# Residue replacements in a minibinder against a LysR family transcriptional regulator

The target was a LysR family transcriptional regulator from Pseudomonadota, possibly a single domain of the protein.

Target sequence: FDSAALDCLAALADELGFERAALRLAITQSAVSQRMRALEAQVGQPLVVRSRPLRLTEAGKVLLRFARQMQALQVDVARVLGERVAP

Starting binder sequence: SAAEELAKEFKENPVEKAQVAVAYGEAGSEDEVVEYMVDDYADELPTEEDKEIFREAIREVIEELKQ

This is the structural model for those sequences.
């Protein structure tokens, strides 16, 4: 899965809106939409329910758990590599 | 145009049709689904003409679901 697309899913889950998610990520709303469409195509099913309030499908919730784990690992790897290079 | 490409995607792509189905199943209202989806895609629909192209596509998909 594309890291930028997983970040979009996580932002949508937190902000519950495409415009707010786009602002948080400092990208356009259309970029959020395009990445989400690509991610849904890769999974083969919707990840978001276009309701008010916005919510995730069951597939979206599963992929969100994965996205958060990937983000945590990326942070940990960057910290460890920065520590080894810095000293 | 970008609006025509988006409209075509929703009418032809099974995953995008499923997106409409899930929204319609939740709301139970064609007008709500149409409005919510226009709002979610607003950045790709800069003019009222673009919005109407997209609205018509979403209505068409909902009508197919009712068959």

All structures and effects described here were computed, not measured, and no experiment has confirmed them.

## E to Q at position 16, A to R at 18, A to N at 23, Y to L at 24

All four binder residues sat on helix 2. E16 packed against target R37 but lay close to E40, a like charge. A18 rested on P46 and A23 on R50, while Y24 had no steady contact. With these replacements, the hold of the binder on the target was predicted to tighten, and the variant became the parent. Q16 kept only a marginal contact with R37, R18 stayed on P46, and N23 added a hydrogen bond to the backbone of R50. Removing the like charge near E40 and adding a polar group beside R50 probably both helped, though their shares cannot be separated.

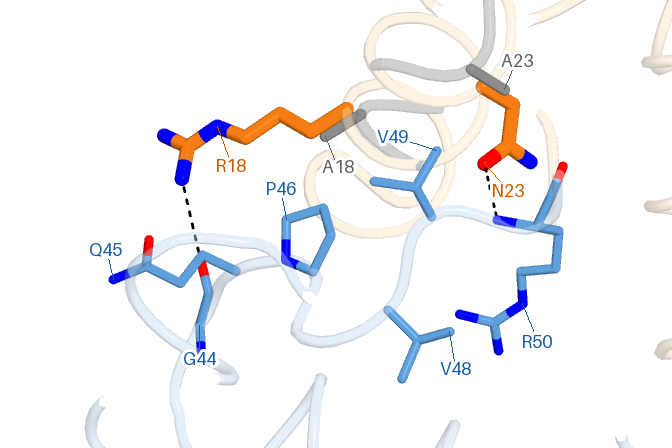
Close-up of A to N at position 23 and A to R at position 18, with the old side chains in gray, the new ones in orange and target residues including P46 and R50 in blue. In every panel, a dashed line is a polar contact in that particular model; the text counts only contacts that most of the models share.

## N to S at position 13, Y to W at 36, Y to M at 41, D to G at 43

Y36, on helix 3, packed against target R50, S51 and R52; Y41, on the same helix, touched R37. In the loops, D43 met S30 and N13 touched nothing steadily. Introducing the four replacements into the binder was predicted to raise its affinity for the target, and they were carried forward. W36 kept all three contacts and its backbone gained a hydrogen bond to R52. M41 reached both R37 and R50, whereas G43 lost S30. The larger aromatic surface at position 36 may have contributed.

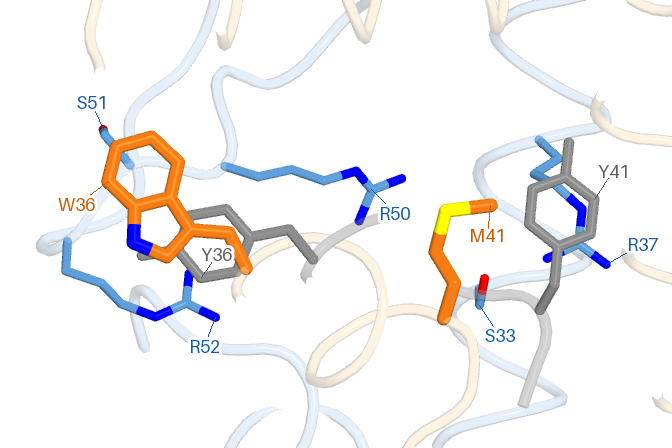
Close-up of Y to W at position 36 and Y to M at position 41, with target residues including R37, R50 and R52.

## R to E at position 18, Q to R at 19, N to D at 23, E to Y at 44

In the parent, R18 packed on target P46 and hydrogen-bonded to the backbone of G44. Q19 bonded to E40 and to the backbone of V48, N23 bonded to the backbone of R50, and E44, in the loop after helix 3, bonded to S30 and to the backbones of Q29 and S30. The interaction with the target was predicted to be greatly weakened in this variant, so the parent stood. The binder could not be placed reliably, leaving the new contacts unknown. One plausible factor was R19, which brought a positive charge towards R50.

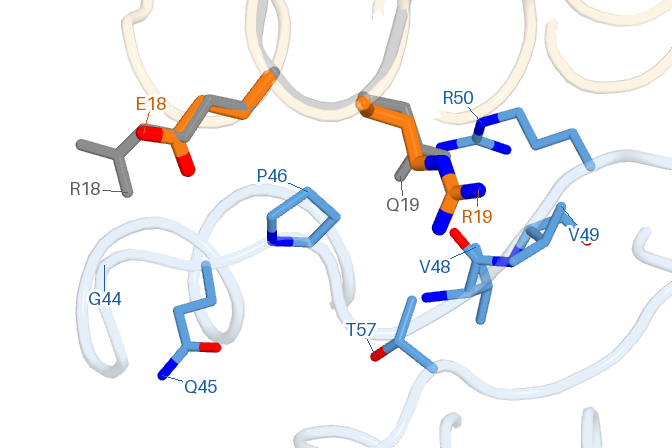
Close-up of Q to R at position 19 and R to E at position 18, laid onto the earlier design's pose, with target residues including G44, P46 and R50.

## V to S at position 15, R to N at 18, N to F at 23, D to P at 40

V15, on helix 2, packed against target E40, G44, Q45 and P46. R18 and N23 held the G44 and R50 backbones, and D40, on helix 3, formed salt bridges with R50 and R52. The four replacements were expected to leave the binder a much weaker one, and the parent was kept. No dependable placement emerged. Proline at position 40 carries no charge, so the loss of both salt bridges is a likely contributor.

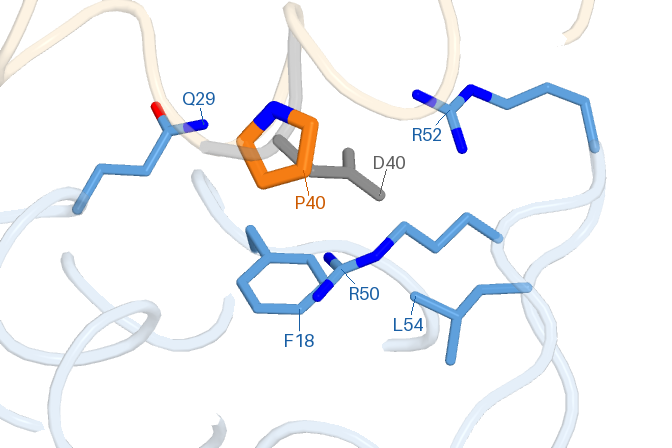
Close-up of D to P at position 40, laid onto the earlier design's pose, with target residues including F18, R50 and R52.

## V to T at position 15, R to N at 18, Q to L at 19, V to I at 22

These helix 2 residues covered target E40, G44, Q45, P46, V48, V49 and R50, with R18 and Q19 supplying hydrogen bonds. The resulting binder was predicted to bind the target far less avidly, and the parent was retained. T15 touched only E40 and Q45, N18 only P46, and L19 only P46 and R50. I22 gained P46 while keeping V49. The extra oily contact evidently did not compensate, perhaps because the polar contacts from positions 18 and 19 were gone.

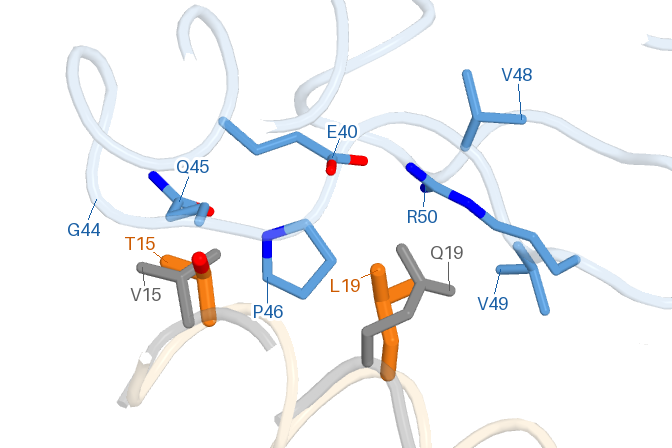
Close-up of Q to L at position 19 and V to T at position 15, with target residues including E40, P46 and V48.

## Q to R at position 19, W to F at 36

Q19 bonded to target E40 and the V48 backbone and packed on P46, V48 and R50. W36 lay against R50, S51 and R52. The binder bearing both replacements was predicted to stick to the target much worse than the parent, which remained in place. Its pose was uncertain. Phenylalanine is smaller than tryptophan, and arginine again set a positive charge near R50; either change could have contributed.

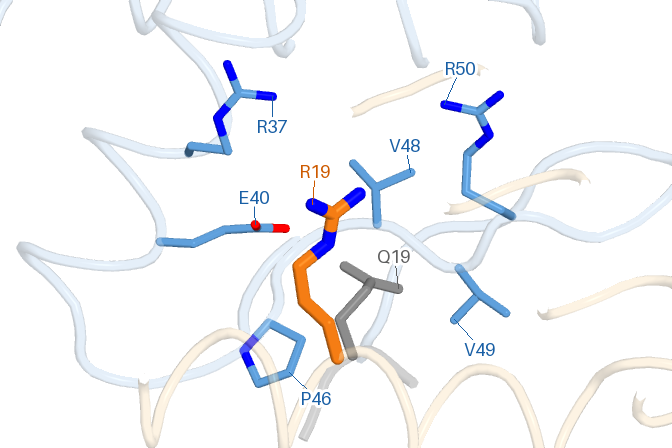
Close-up of Q to R at position 19, with target residues including E40, P46 and R50.

## V to A at position 15, Q to N at 16

V15 packed on target E40, G44, Q45 and P46, while its neighbor Q16 packed on R37 and hydrogen-bonded to E40. With both replacements, the hold on the target was predicted to loosen greatly, and the parent went forward unchanged. The contacts could not be resolved. Both new side chains are shorter than the old ones, so lost reach is a reasonable inference.

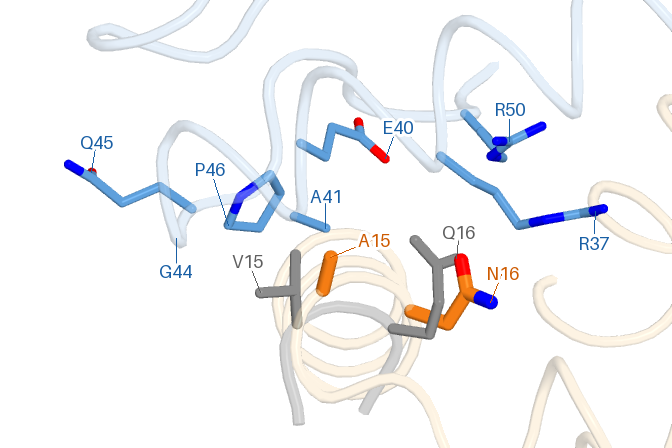
Close-up of V to A at position 15 and Q to N at position 16, with target residues including R37, E40 and P46.

## Q to R at position 19, V to P at 22, D to A at 39, M to F at 41

Q19 made its contacts with target E40, P46, V48 and R50, and V22 packed on V49. On helix 3, the backbone of D39 bonded to Q29, and M41 packed on R37 and R50. Introducing the set into the binder was predicted to lower its affinity for the target sharply, and the parent was retained. The model settled on no trustworthy pose. Proline fits poorly within a helix, so position 22 may have disturbed helix 2 itself.

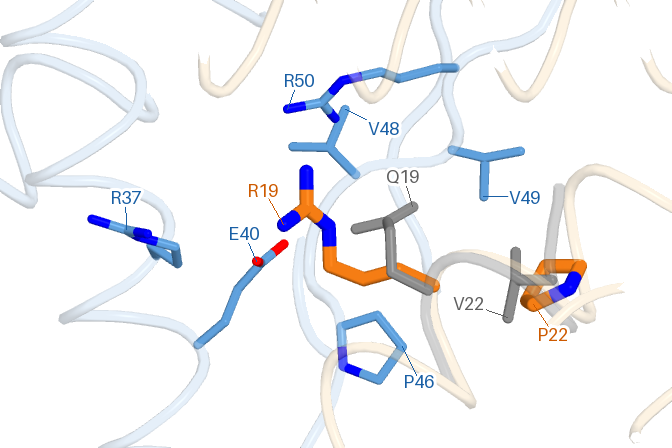
Close-up of Q to R at position 19 and V to P at position 22, with target residues including E40, V49 and R50.

## V to I at position 15, Q to Y at 16, D to E at 40, M to I at 41

The old residues spanned much of the site: V15 at target E40 to P46, Q16 at R37 and E40, D40 at F18, Q29, R50 and R52, and M41 at R37 and R50. In this variant the interaction with the target was predicted to be severely weakened, and the parent stayed. The changes were mild at positions 15, 40 and 41, where oily or acidic character was preserved. Without a reliable pose, the contacts do not explain the loss; the bulk of Y16 is one possibility.

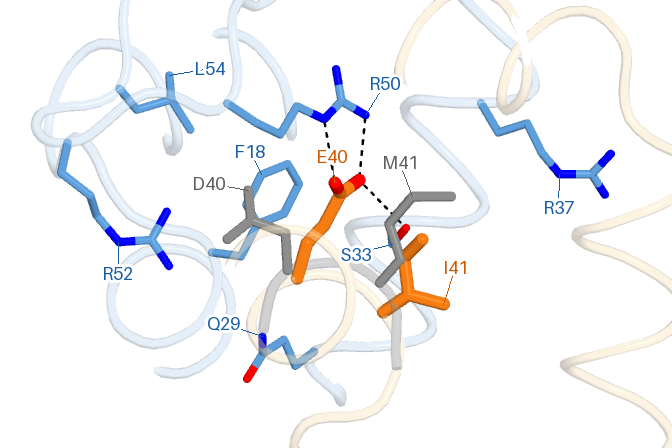
Close-up of D to E at position 40 and M to I at position 41, with target residues including F18, R37, R50 and R52.

## Q to W at position 16, M to T at 41

Q16 packed on target R37 and bonded to E40; M41 packed on R37 and R50. The pair was predicted to leave the binder a far weaker one, and the parent was kept. W16 packed on R37 and R50 but lost the bond to E40, and T41 made only faint contacts. Elsewhere, W36 lost its packing on R50 and its backbone bond to R52. The large W16 may have crowded its surroundings.

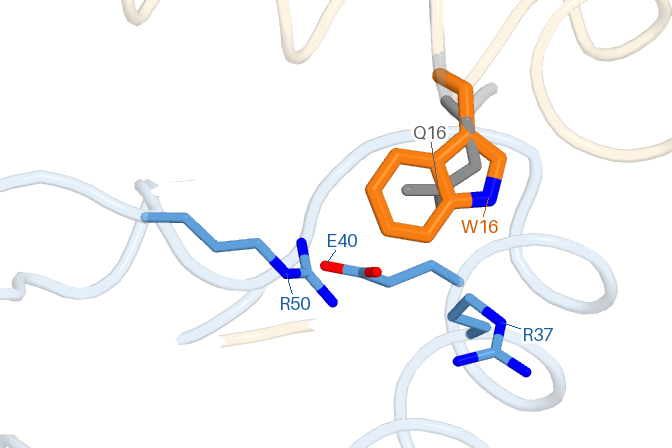
Close-up of Q to W at position 16, with target residues R37, E40 and R50.

## Q to M at position 19, V to S at 22

Q19 supplied hydrogen bonds to target E40 and the V48 backbone, and V22 an oily contact with V49. With both replaced, the binder was expected to bind the target much less avidly, and the parent remained. Its placement was unreliable. The two replacements reversed the local chemistry, oily for polar at 19 and polar for oily at 22, which may account for the loss.

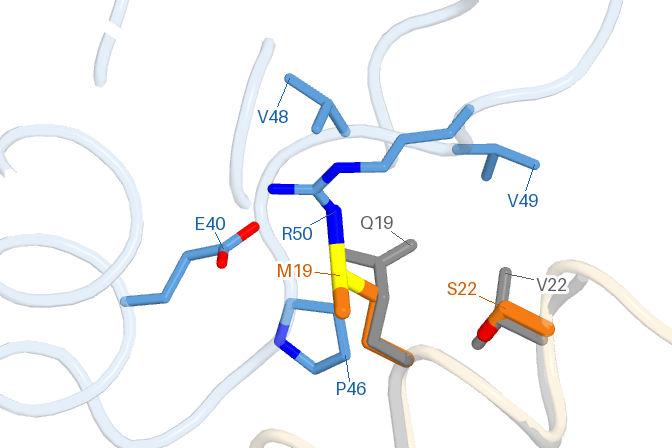
Close-up of Q to M at position 19 and V to S at position 22, with target residues including E40, V48 and V49.

## E to N at position 9, Q to L at 16, R to K at 18, Q to A at 19

E9, on helix 1, formed a salt bridge with target R37. Q16 bonded to E40, R18 to the G44 backbone, and Q19 to both E40 and the V48 backbone. The binder bearing these replacements was predicted to stick to the target far worse than the parent, which was retained. N9 made no steady contact, L16 kept R37, and K18 and A19 kept only P46. The combined loss of charged and polar contacts is the likeliest reason.

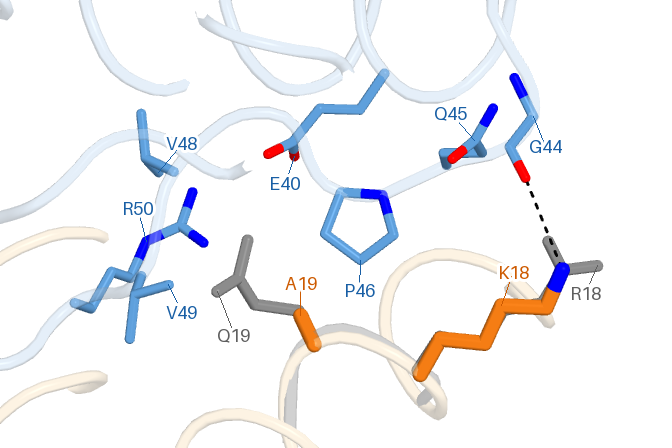
Close-up of Q to A at position 19 and R to K at position 18, with target residues including E40, G44 and P46.

## L to I at position 6, V to A at 15, V to P at 22, E to A at 44

L6, on helix 1, only grazed target R37. V15 packed on E40, G44, Q45 and P46, V22 on V49, and E44 held S30 and the Q29 backbone. The hold on the target was predicted to loosen markedly, and the parent was carried on. No firm pose was obtained. Alanine at 44 cannot form the side-chain hydrogen bonds that glutamate made, a probable part of the loss.

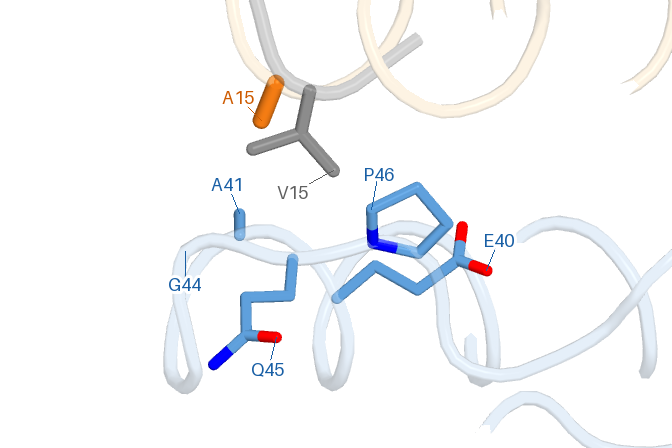
Close-up of V to A at position 15, laid onto the earlier design's pose, with target residues including E40, G44 and P46.

## E to A at position 26, G to K at 28

E26, near the end of helix 2, packed on target V49 and formed a salt bridge with R55. G28, in the following loop, had no steady contact. Introducing both replacements into the binder was predicted to raise its affinity for the target, and the variant became the new parent. A26 made only slight contacts with V49, S51 and R55, K28 made none, and Q19 lost its bond to E40. The contacts do not explain the gain.

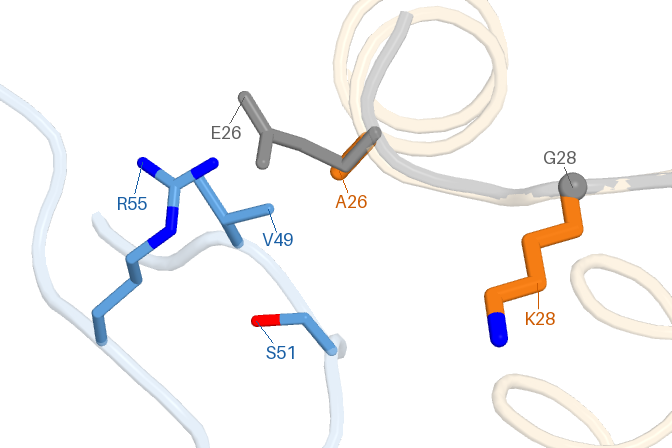
Close-up of E to A at position 26 and G to K at position 28, with target residues V49, S51 and R55.

## V to E at position 15, R to E at 18, V to I at 22, E to D at 44

V15 and R18 faced target residues E40 to P46, V22 faced V49, and E44 packed on T28 and Q29 with bonds to S30. The interaction was predicted to be greatly weakened, and the parent was kept. E15 touched A41 and G44, E18 kept only P46, I22 touched P46 and V49, and D44 held S30 alone. The salt bridge from E9 to R37 also disappeared. Two new negative charges near E40 were probably unfavorable.

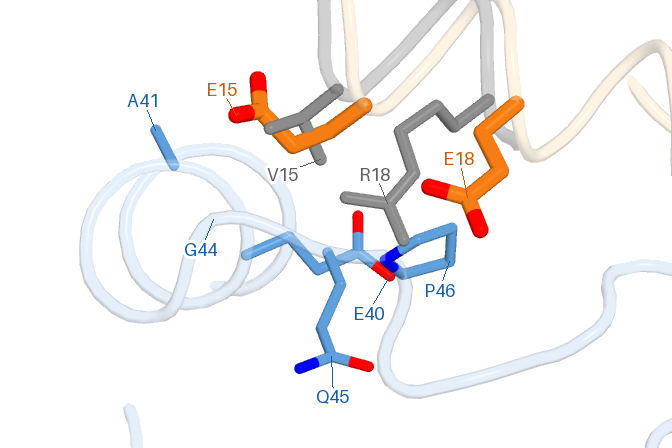
Close-up of V to E at position 15 and R to E at position 18, with target residues including E40, G44 and P46.

## E to Y at position 9, Q to M at 16, D to N at 39, E to Y at 44

E9 paired with target R37, Q16 bonded to E40, the backbone of D39 bonded to Q29, and E44 bonded to S30 and nearby backbone. The set was predicted to leave the binder a much weaker one, and the parent stood. The pose was not dependable. Tyrosine at position 9 lacks the negative charge that suited R37, which may have contributed.

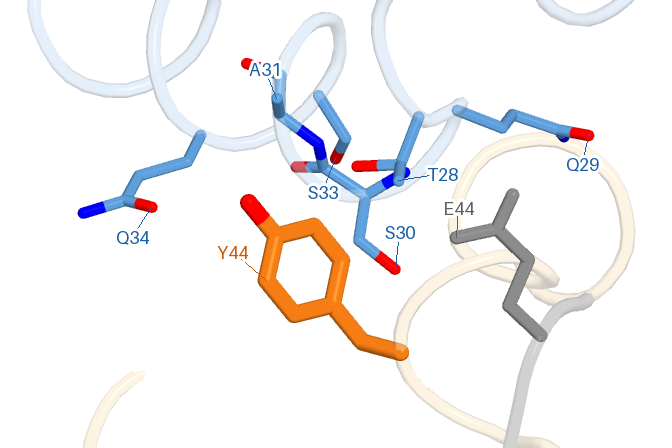
Close-up of E to Y at position 44, laid onto the earlier design's pose, with target residues including T28, Q29 and S30.

## L to Y at position 6, V to E at 22, N to Y at 23, E to N at 44

L6 brushed target R37, V22 packed on V49, N23 bonded to the backbone of R50, and E44 gripped S30 and the Q29 backbone. This binder was predicted to bind the target far less avidly, and the parent was retained. Its contacts remained unresolved. A charged glutamate in place of valine beside V49 was a probable mismatch.

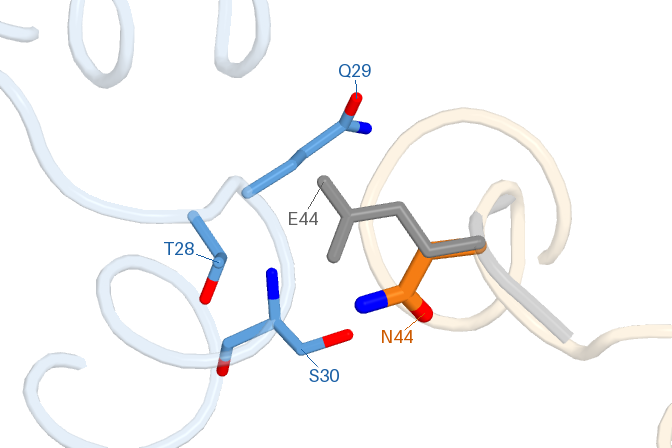
Close-up of E to N at position 44, laid onto the earlier design's pose, with target residues T28, Q29 and S30.

## W to S at position 36, M to Q at 37

W36 packed on target R50, S51 and R52, with a backbone bond to R52, and its helix 3 neighbor M37 packed on R50. The variant was predicted to stick to the target much worse than the parent, which was left unchanged. No reliable pose was found. Serine offers far less surface than tryptophan and no aromatic ring, a likely cause of part of the loss.

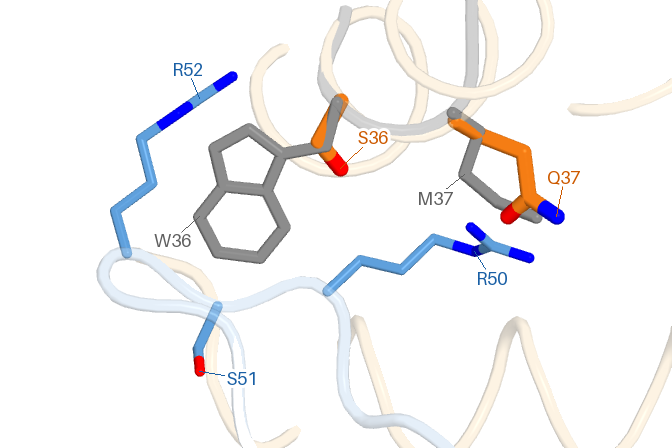
Close-up of W to S at position 36 and M to Q at position 37, with target residues R50, S51 and R52.

## The final design

The best design was the parent that carried A26 and K28 on top of the two earlier sets of replacements. It was predicted to bind far more strongly than the starting binder.

Final binder sequence: SAAEELAKEFKESPVQKRQVAVNLGAAKSEDEVVEWMVDDMAGELPTEEDKEIFREAIREVIEELKQ

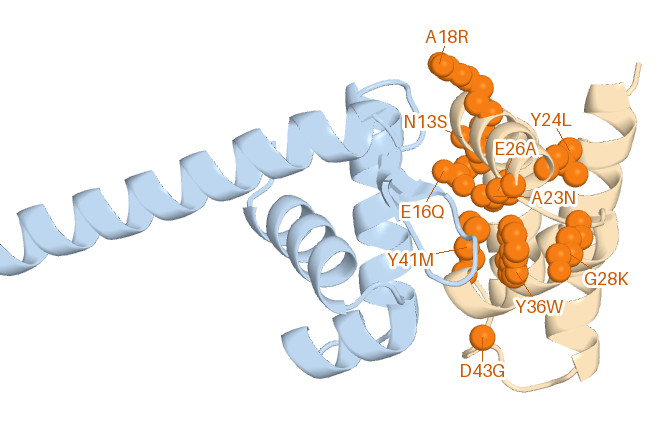
The whole final complex, with the target in pale blue, the binder in pale orange and the side chains that differ from the start as orange spheres.

## What this target wants from a binder

The predictions favor a helix 2 that alternates oily and polar contacts. Valine at 15 and 22 suits the surface around target P46 and V49; smaller, polar, acidic and even isoleucine versions appeared only in losing sets. Glutamine at 16 and 19, arginine at 18 and asparagine at 23 supply polar contacts near E40, G44, V48 and R50. At 19, arginine, leucine, methionine and alanine all accompanied large losses.

On helix 3, the predictions favor a broad aromatic at 36 against R50, S51 and R52, flexible methionines at 37 and 41, and aspartate at 40 to pair with R50 and R52. Glutamate suits position 9, opposite R37, and position 44, beside S30. Acidic side chains near E40 and proline within either helix are best avoided. Position 26 seems tolerant, since its salt bridge was given up in a set that improved.

These lessons remain tentative: every variant combined at least two replacements, so no single position was tested alone.